Refining a nanobody against an Enterobacterales toxin

The target is a toxin from Enterobacterales, or possibly one domain of it. Its binding site is mostly helical, with a neighbouring strand.

Target sequence: MKKEIVITPSANEDLLTIWLYGCWNFGEMQADRYAMNINKLFSNLMVNNFGGRRTDYGRNFYSVIHSEHIVIYRVEPEQIIIARILHQSQDAPSHITWDTSF

Starting nanobody: ELQLVESGGGLVQAGGSLTVSCAASGFFLMFYDVGWSRQAPGKERELVAYITSGGDIDYEDTVKGRFTISRDNAKNTLYLQMNSLKPEDTAMYYCARLRSGTREADYWGQGTQVTVSG

This is the structural model for those sequences.
Amino acid sequence: MKKEIVITPSANEDLLTIWLYGCWNFGEMQADRYAMNINKLFSNLMVNNFGGRRTDYGRNFYSVIHSEHIVIYRVEPEQIIIARILHQSQDAPSHITWDTSF
Amino acid sequence: ELQLVESGGGLVQAGGSLTVSCAASGFFLMFYDVGWSRQAPGKERELVAYITSGGDIDYEDTVKGRFTISRDNAKNTLYLQMNSLKPEDTAMYYCARLRSGTREADYWGQGTQVTVSG
């Protein structure tokens, strides 16, 4: 059963920040490649929830590691909501602000 | 908040060229399927060009070879370069964000008018 990917406003900001960092440190080609690999990860989650359960973040929260970052997401019947994409050093509930509509 | 703001439309003579732009805010274009639709008076809106989040590009047959879609990730801006314009290209051009895996828009701007004379 294929679910729809929904990227929250905060996760969109996380993605832009990651892309800009990549451009500044490694160049646009590498930043684009990293972003495309994250996009591929989202596509894989649409068909198979292979992430680890994260009850420390709340009910139905999961995470998956992608290189230096961790994708925090919630699974719903019809959709996967990408809540945040954080540097692994920031992966703690106490350091997270969530979108109000999430 | 999500916004798509089109600009660059205007009056151009047949055979001429024009580029329209769409500035996006509230989301990162690179992670979405995005495109251009147009609506001529009395006609239904039609998707004429799109680029997927994976970078695949496609065009409606009547504009293929004349129109070029592109995006600038640093500016979060989508472009449509229109060459060899014809009077039948006259329309309001809308930037659209498409639902993943579909050609249905879930967001679009107010549009920019392109008028081709002669």
């Amino acid at each position: 059963m294929k679910k729809e990917i929904v990227i929250t406003p905060s996760a969109n900001e996380d993605l832009l920040t990651i892309w800009l960092y990549g451009c500044w440190n490694f160049g646009e080609m590498q930043a684009d490649r990293y972003a495309m690999n994250i996009n591929k990860l989202f596509s894989n989650l649409m068909v198979n929830n292979f992430g680890g359960r994260r009850t420390d973040y709340g009910r139905n929260f999961y995470s998956v590691i992608h290189s230096e970052h961790i994708v925090i997401y919630r699974v719903e019947p019809e959709q996967i909501i990408i809540a945040r994409i954080l540097h692994q050093s920031q992966d703690a509930p106490s350091h997270i602000t969530w979108d109000t509509s999430f | 908040e999500l916004q798509l703001v089109e600009s660059g439309g205007g009056l151009v003579q047949a055979g001429g060229s024009l580029t329209v732009s769409c500035a996006a805010s509230g989301f990162f274009l690179m992670f979405y399927d995005v495109g251009w639709s147009r609506q001529a008076p009395g006609k239904e809106r039609e998707l004429v060009a799109y680029i997927t989040s994976g970078g695949d590009i496609d065009y409606e047959d009547t504009v293929k070879g004349r129109f070029t879609i592109s995006r600038d990730n640093a500016k979060n801006t989508l472009y449509l370069q229109m060459n060899s314009l014809k009077p039948e290209d006259t329309a309001m051009y809308y930037c659209a964000r498409l639902r993943s895996g579909t050609r249905e828009a879930d967001y679009w701007g107010q549009g920019t008018q392109v008028t081709v004379s002669g």

Numbering is sequential along each chain, rather than by an antibody scheme. The toxin's helices present hydrophobic Leu15, Leu16 and Trp19 alongside polar Asn12 and Asn39, while the strand carries acidic Glu4. The nanobody meets this surface mainly through CDR1, the first of its three binding loops. Every structure and binding effect described here is computed, not measured.

1. The first round puts lysine in place of the binder's Gly54, a CDR2 residue that grazes the toxin's Met36 and Asn39. Carrying this mutation, the modelled complex appears less stable than the starting one. No reliable pose emerges, so the contacts offer no explanation. Gly54 stays.

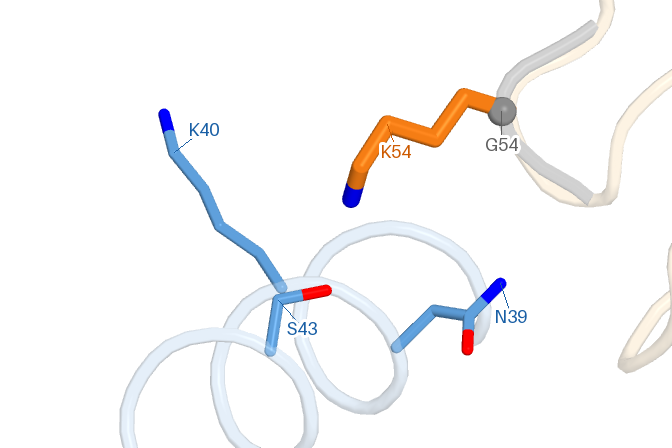
Lysine (orange) in place of Gly54 (gray), overlaid on the earlier pose, with toxin Asn39, Lys40 and Ser43 (blue). Here and below, any dashes link polar atoms that lie close in one sampled model; a bond that most other predictions lack is treated as absent in the text.

2. Asparagine goes in place of Arg99, a CDR3 residue that forms a salt bridge with the toxin's Glu4. Predicted binding is severely impaired. The variant cannot be placed with confidence, plausibly because a short, neutral amide lacks arginine's reach and charge. Arg99 stays.

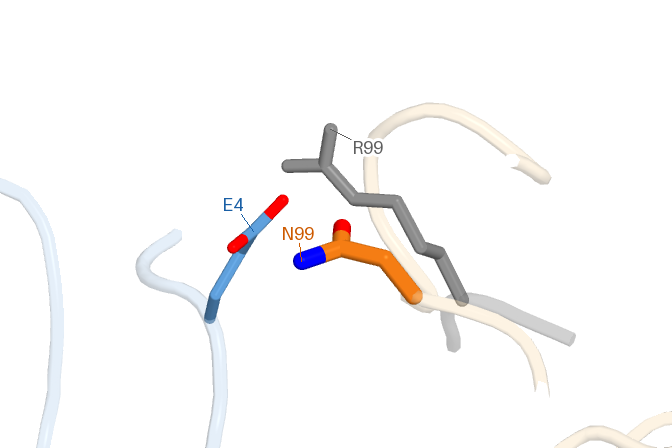
Asparagine in place of Arg99, with toxin Glu4.

3. Tyrosine is tried in place of the binder's Arg99, the partner of toxin Glu4. Engagement with the target is expected to fade sharply. The pose is uncertain, but size alone seems no substitute for positive charge, and the mutation is dropped.

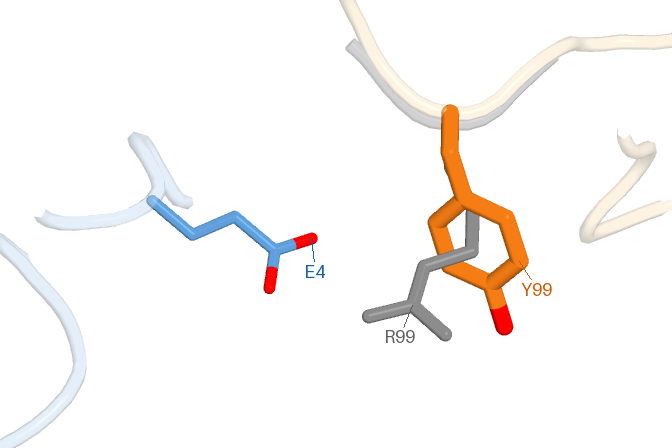
Tyrosine in place of Arg99, overlaid on the earlier pose, with toxin Glu4.

4. Tryptophan goes in place of CDR1's Phe28, which rests against toxin Leu15, Leu16 and Trp19 and makes a backbone hydrogen bond to Asn12. This mutation greatly weakens predicted binding. No dependable pose results; the double ring may be too bulky for this patch. Phe28 stays.

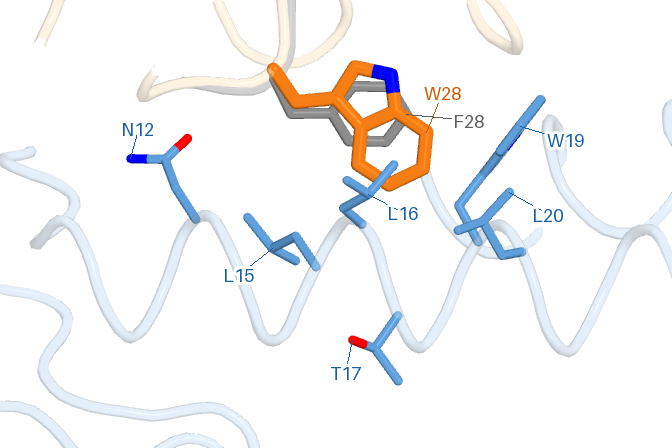
Tryptophan in place of Phe28, overlaid on the earlier pose, with toxin Leu15, Leu16 and Trp19.

5. This round puts tryptophan in place of CDR1's Tyr32, which hydrogen-bonds to toxin Asn12. With it, the modelled complex appears far less stable. Its contacts are unresolved, but tryptophan, larger and lacking a hydroxyl, probably cannot reproduce that bond. Tyr32 is retained.

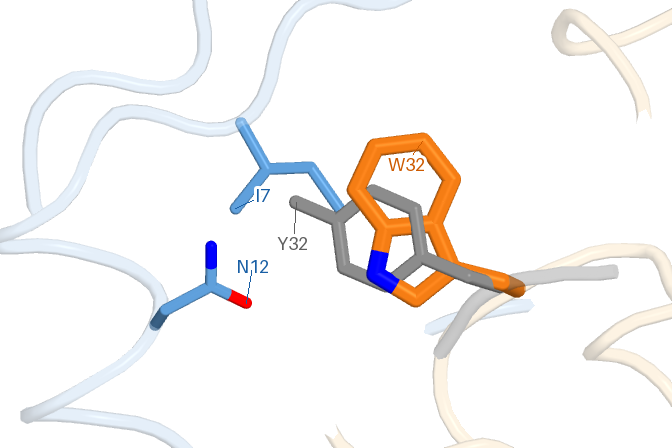
Tryptophan in place of Tyr32, with toxin Ile7 and Asn12.

6. Histidine goes in place of Met30, a CDR1 residue lying against toxin Asp32 and Ala35. In computed binding, the variant is badly impaired. It finds no convincing pose, perhaps because a polar ring replaces methionine's nonpolar packing poorly. Met30 stays.

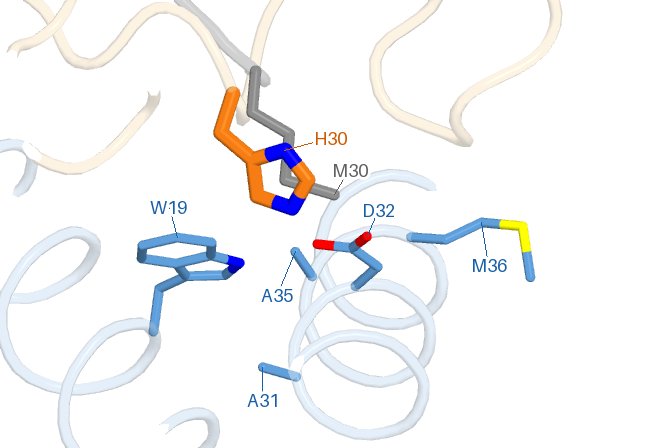
Histidine in place of Met30, with toxin Trp19, Asp32 and Ala35.

7. Phenylalanine is tried in place of the same Met30, beside toxin Asp32 and Ala35. Predicted engagement remains about steady. The ring keeps both contacts and also reaches the toxin's Met36, suggesting that another sizeable hydrophobic group can serve here. Without a clear gain, Met30 stays.

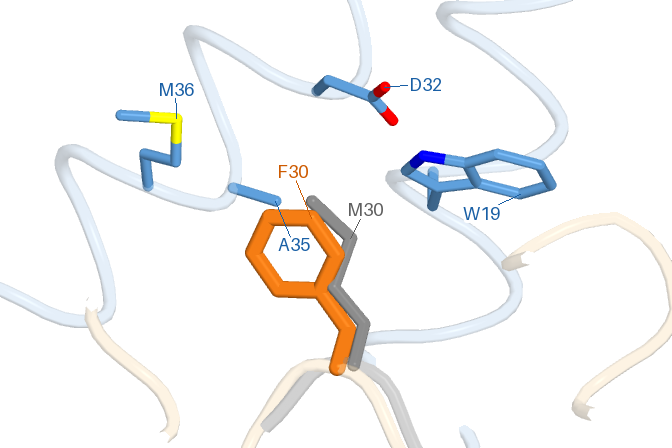
Phenylalanine in place of Met30, with toxin Asp32, Ala35 and Met36.

8. Glutamine goes in place of CDR2's Ser53, which hydrogen-bonds to toxin Asn39. The mutation weakens predicted binding and leaves the pose in doubt. Glutamine can also form hydrogen bonds, but may be too long for this spacing. Ser53 is retained.

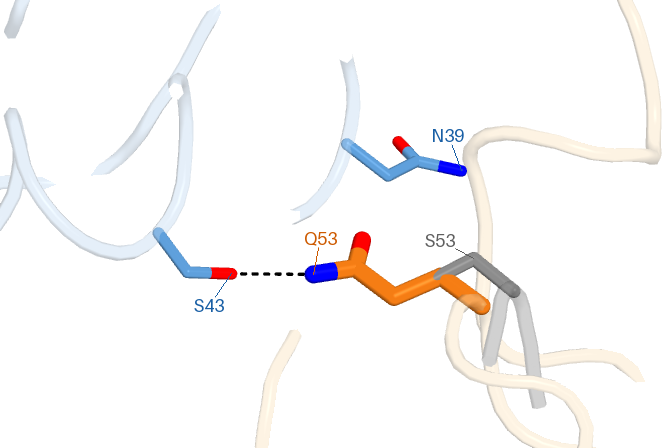
Glutamine in place of Ser53, with toxin Asn39 and Ser43.

9. This round puts glycine in place of the binder's Met30, which touches toxin Asp32 and Ala35. Carrying glycine, the modelled complex appears less stable. No pose is well defined; removing the side chain probably sacrifices packing and may loosen the loop. The starting nanobody remains the best design so far.

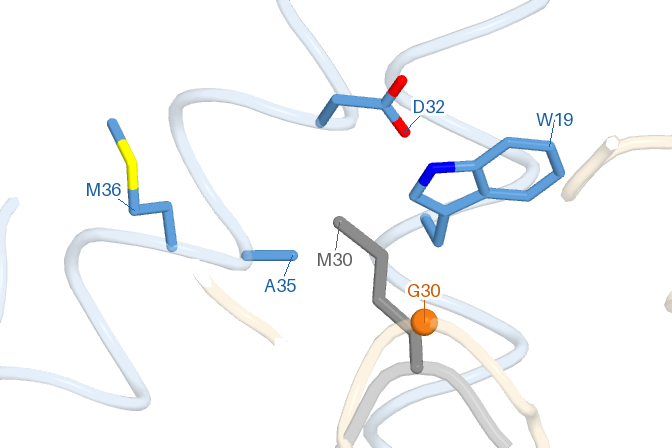
Glycine in place of Met30, with toxin Asp32, Ala35 and Met36.

10. Leucine goes in place of the binder's Phe28, which contacts toxin Leu15, Leu16 and Trp19 and has a backbone hydrogen bond to Asn12. Predicted binding is improved. Leucine keeps the hydrophobic contacts, although the hydrogen bond disappears. The binder's Met30 also leaves toxin Asp32, and framework residues Asn73 and Ala74 leave toxin Trp19. A smaller, branched side chain may fit the patch well enough to outweigh these losses. Leu28 is carried forward.

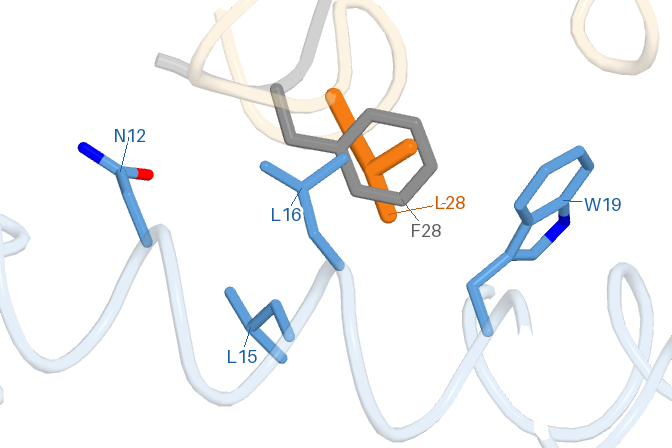
Leucine in place of Phe28, with toxin Asn12, Leu15, Leu16 and Trp19.

11. Tyrosine goes in place of CDR3's Ser100, which now sits against toxin Glu4. Relative to the Leu28 design, engagement is expected to fade steeply. The variant has no trustworthy pose, possibly because the large ring crowds the neighbouring salt bridge. Ser100 stays.

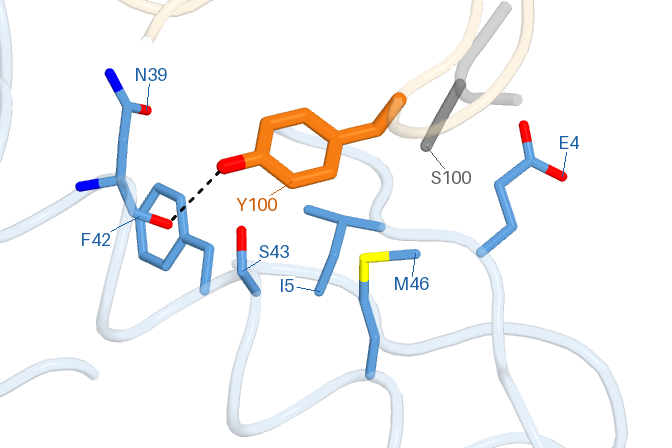
Tyrosine in place of Ser100, with toxin Glu4, Ile5, Phe42 and Met46.

12. Tyrosine is tried in place of the binder's Leu28, which nestles against toxin Leu15, Leu16 and Trp19. This greatly weakens computed binding. The new contacts are uncertain, but a long, hydroxyl-tipped ring probably suits this nonpolar patch poorly. Leu28 is retained.

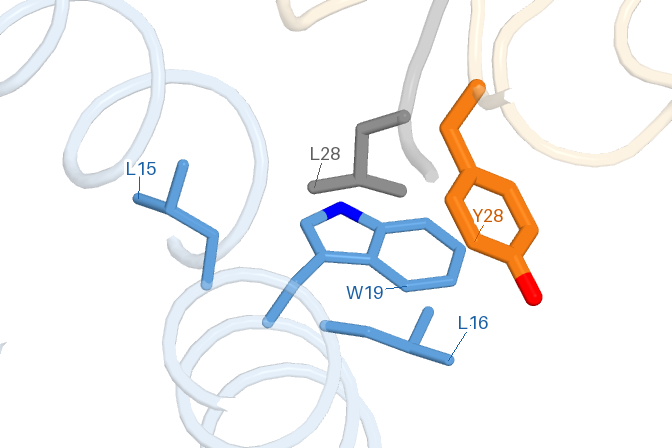
Tyrosine in place of Leu28, with toxin Leu15, Leu16 and Trp19.

13. Proline goes in place of the binder's Arg99, still paired with toxin Glu4. With proline, the modelled complex appears far less stable than that of the best design so far. No clear pose emerges. Proline removes the charge and may also distort CDR3, so Arg99 stays.

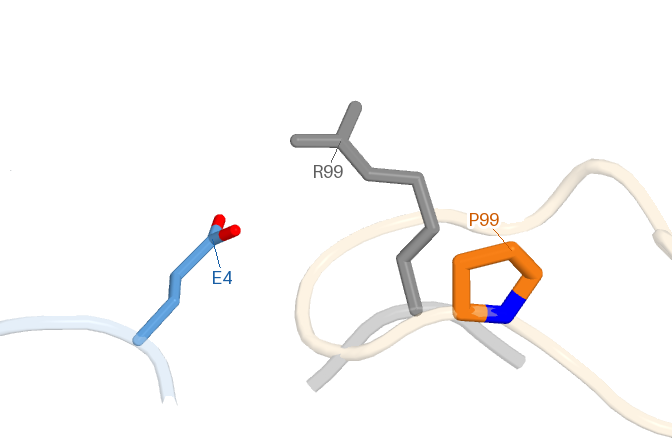
Proline in place of Arg99, with toxin Glu4.

14. This round puts histidine in place of CDR1's Gly26, which only brushes toxin Asn12 and Leu16. In predicted binding, the variant is improved. His26 hydrogen-bonds to the toxin's Glu13, and the gain probably comes from offering that carboxylate a donor where glycine has no side chain. His26 joins Leu28 in the best design so far.

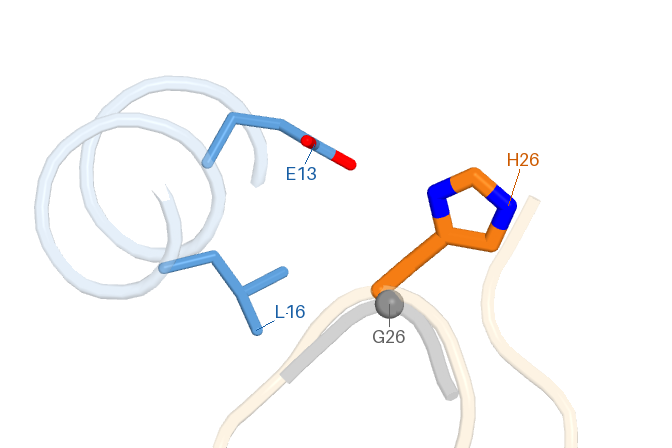
Histidine in place of Gly26, with toxin Glu13 and Leu16.

15. Valine goes in place of CDR1's Phe27, which leans on toxin Asn12. Engagement is predicted to fade. Valine still touches Asn12, but the binder's Tyr32 no longer packs against it, and His26 loses its bond to toxin Glu13. Phenylalanine may therefore brace the loop and position its neighbours. Phe27 stays.

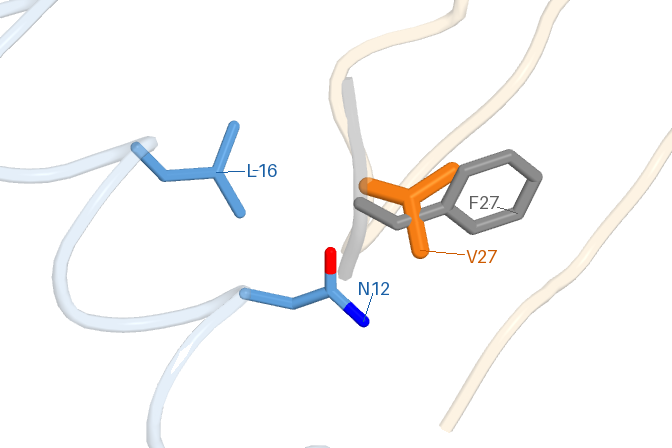
Valine in place of Phe27, with toxin Asn12 and Leu16.

16. Valine goes in place of CDR1's Phe31, which contacts toxin Leu15, Ala35, Ile38, Asn39 and Phe42. The mutation strengthens predicted binding. Valine keeps only Leu15 and Asn39, but the binder's Met30 now meets toxin Trp19 and Asp32, and framework Asn73 hydrogen-bonds to that aspartate. The smaller residue may let its surroundings settle closer to the helices. Val31 is carried forward.

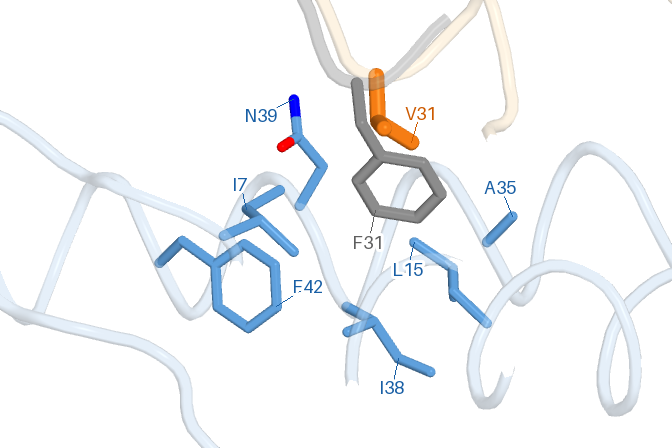
Valine in place of Phe31, with toxin Leu15, Ala35, Ile38, Asn39 and Phe42.

17. Tryptophan is tried in place of the binder's Leu28, against toxin Leu15, Leu16 and Trp19. Carrying it, the modelled complex appears far less stable. As in round 4, the pose is unreliable and excess bulk is a likely cause. Leu28 stays.

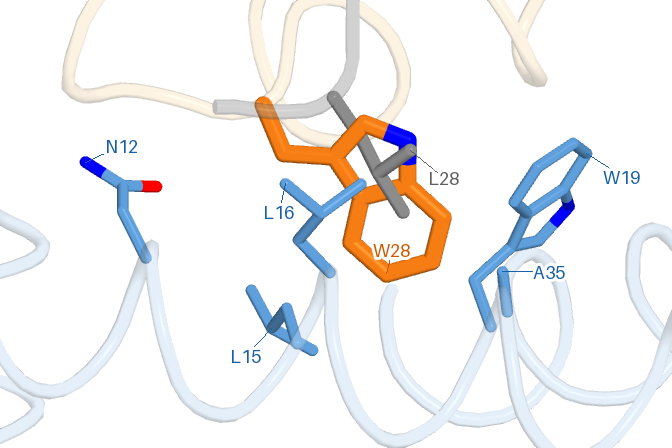
Tryptophan in place of Leu28, with toxin Leu15, Leu16 and Trp19.

The best design overall has histidine in place of Gly26, leucine in place of Phe28 and valine in place of Phe31. Its predicted binding is far better than the starting nanobody's, and its interface is modelled with confidence.

Final sequence: ELQLVESGGGLVQAGGSLTVSCAASHFLLMVYDVGWSRQAPGKERELVAYITSGGDIDYEDTVKGRFTISRDNAKNTLYLQMNSLKPEDTAMYYCARLRSGTREADYWGQGTQVTVSG

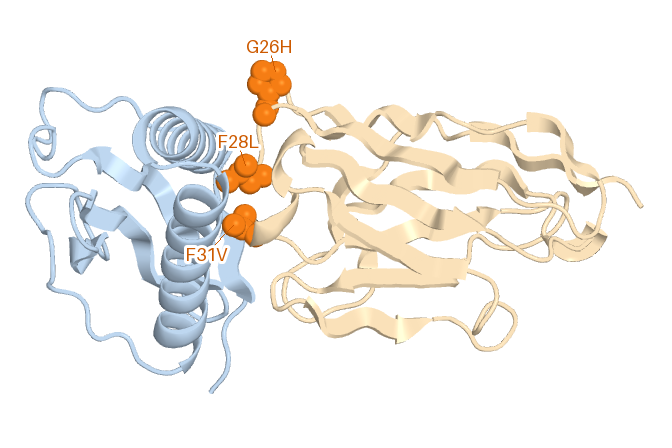
The final complex, with the toxin pale blue, the nanobody pale orange and the mutated side chains as orange spheres.

The predictions favor an interface carried by CDR1, where fit seems to matter more than size. Binder position 28 does best with leucine against toxin Leu15, Leu16 and Trp19, and position 31 prefers compact valine to phenylalanine. Position 30 suits a sizeable hydrophobic residue, methionine or phenylalanine, while Phe27 appears to support the loop. Around this core, the models favor matched polar partners: binder His26 with toxin Glu13, Tyr32 with Asn12, Ser53 with Asn39, Asn73 with Asp32, and positively charged Arg99 with Glu4.

The predictions argue against neutral replacements for the binder's Arg99, tyrosine or tryptophan at 28, tryptophan at 32 and tyrosine at 100. They also disfavor histidine or glycine at 30, valine at 27, and the longer glutamine and lysine side chains at 53 and 54, respectively.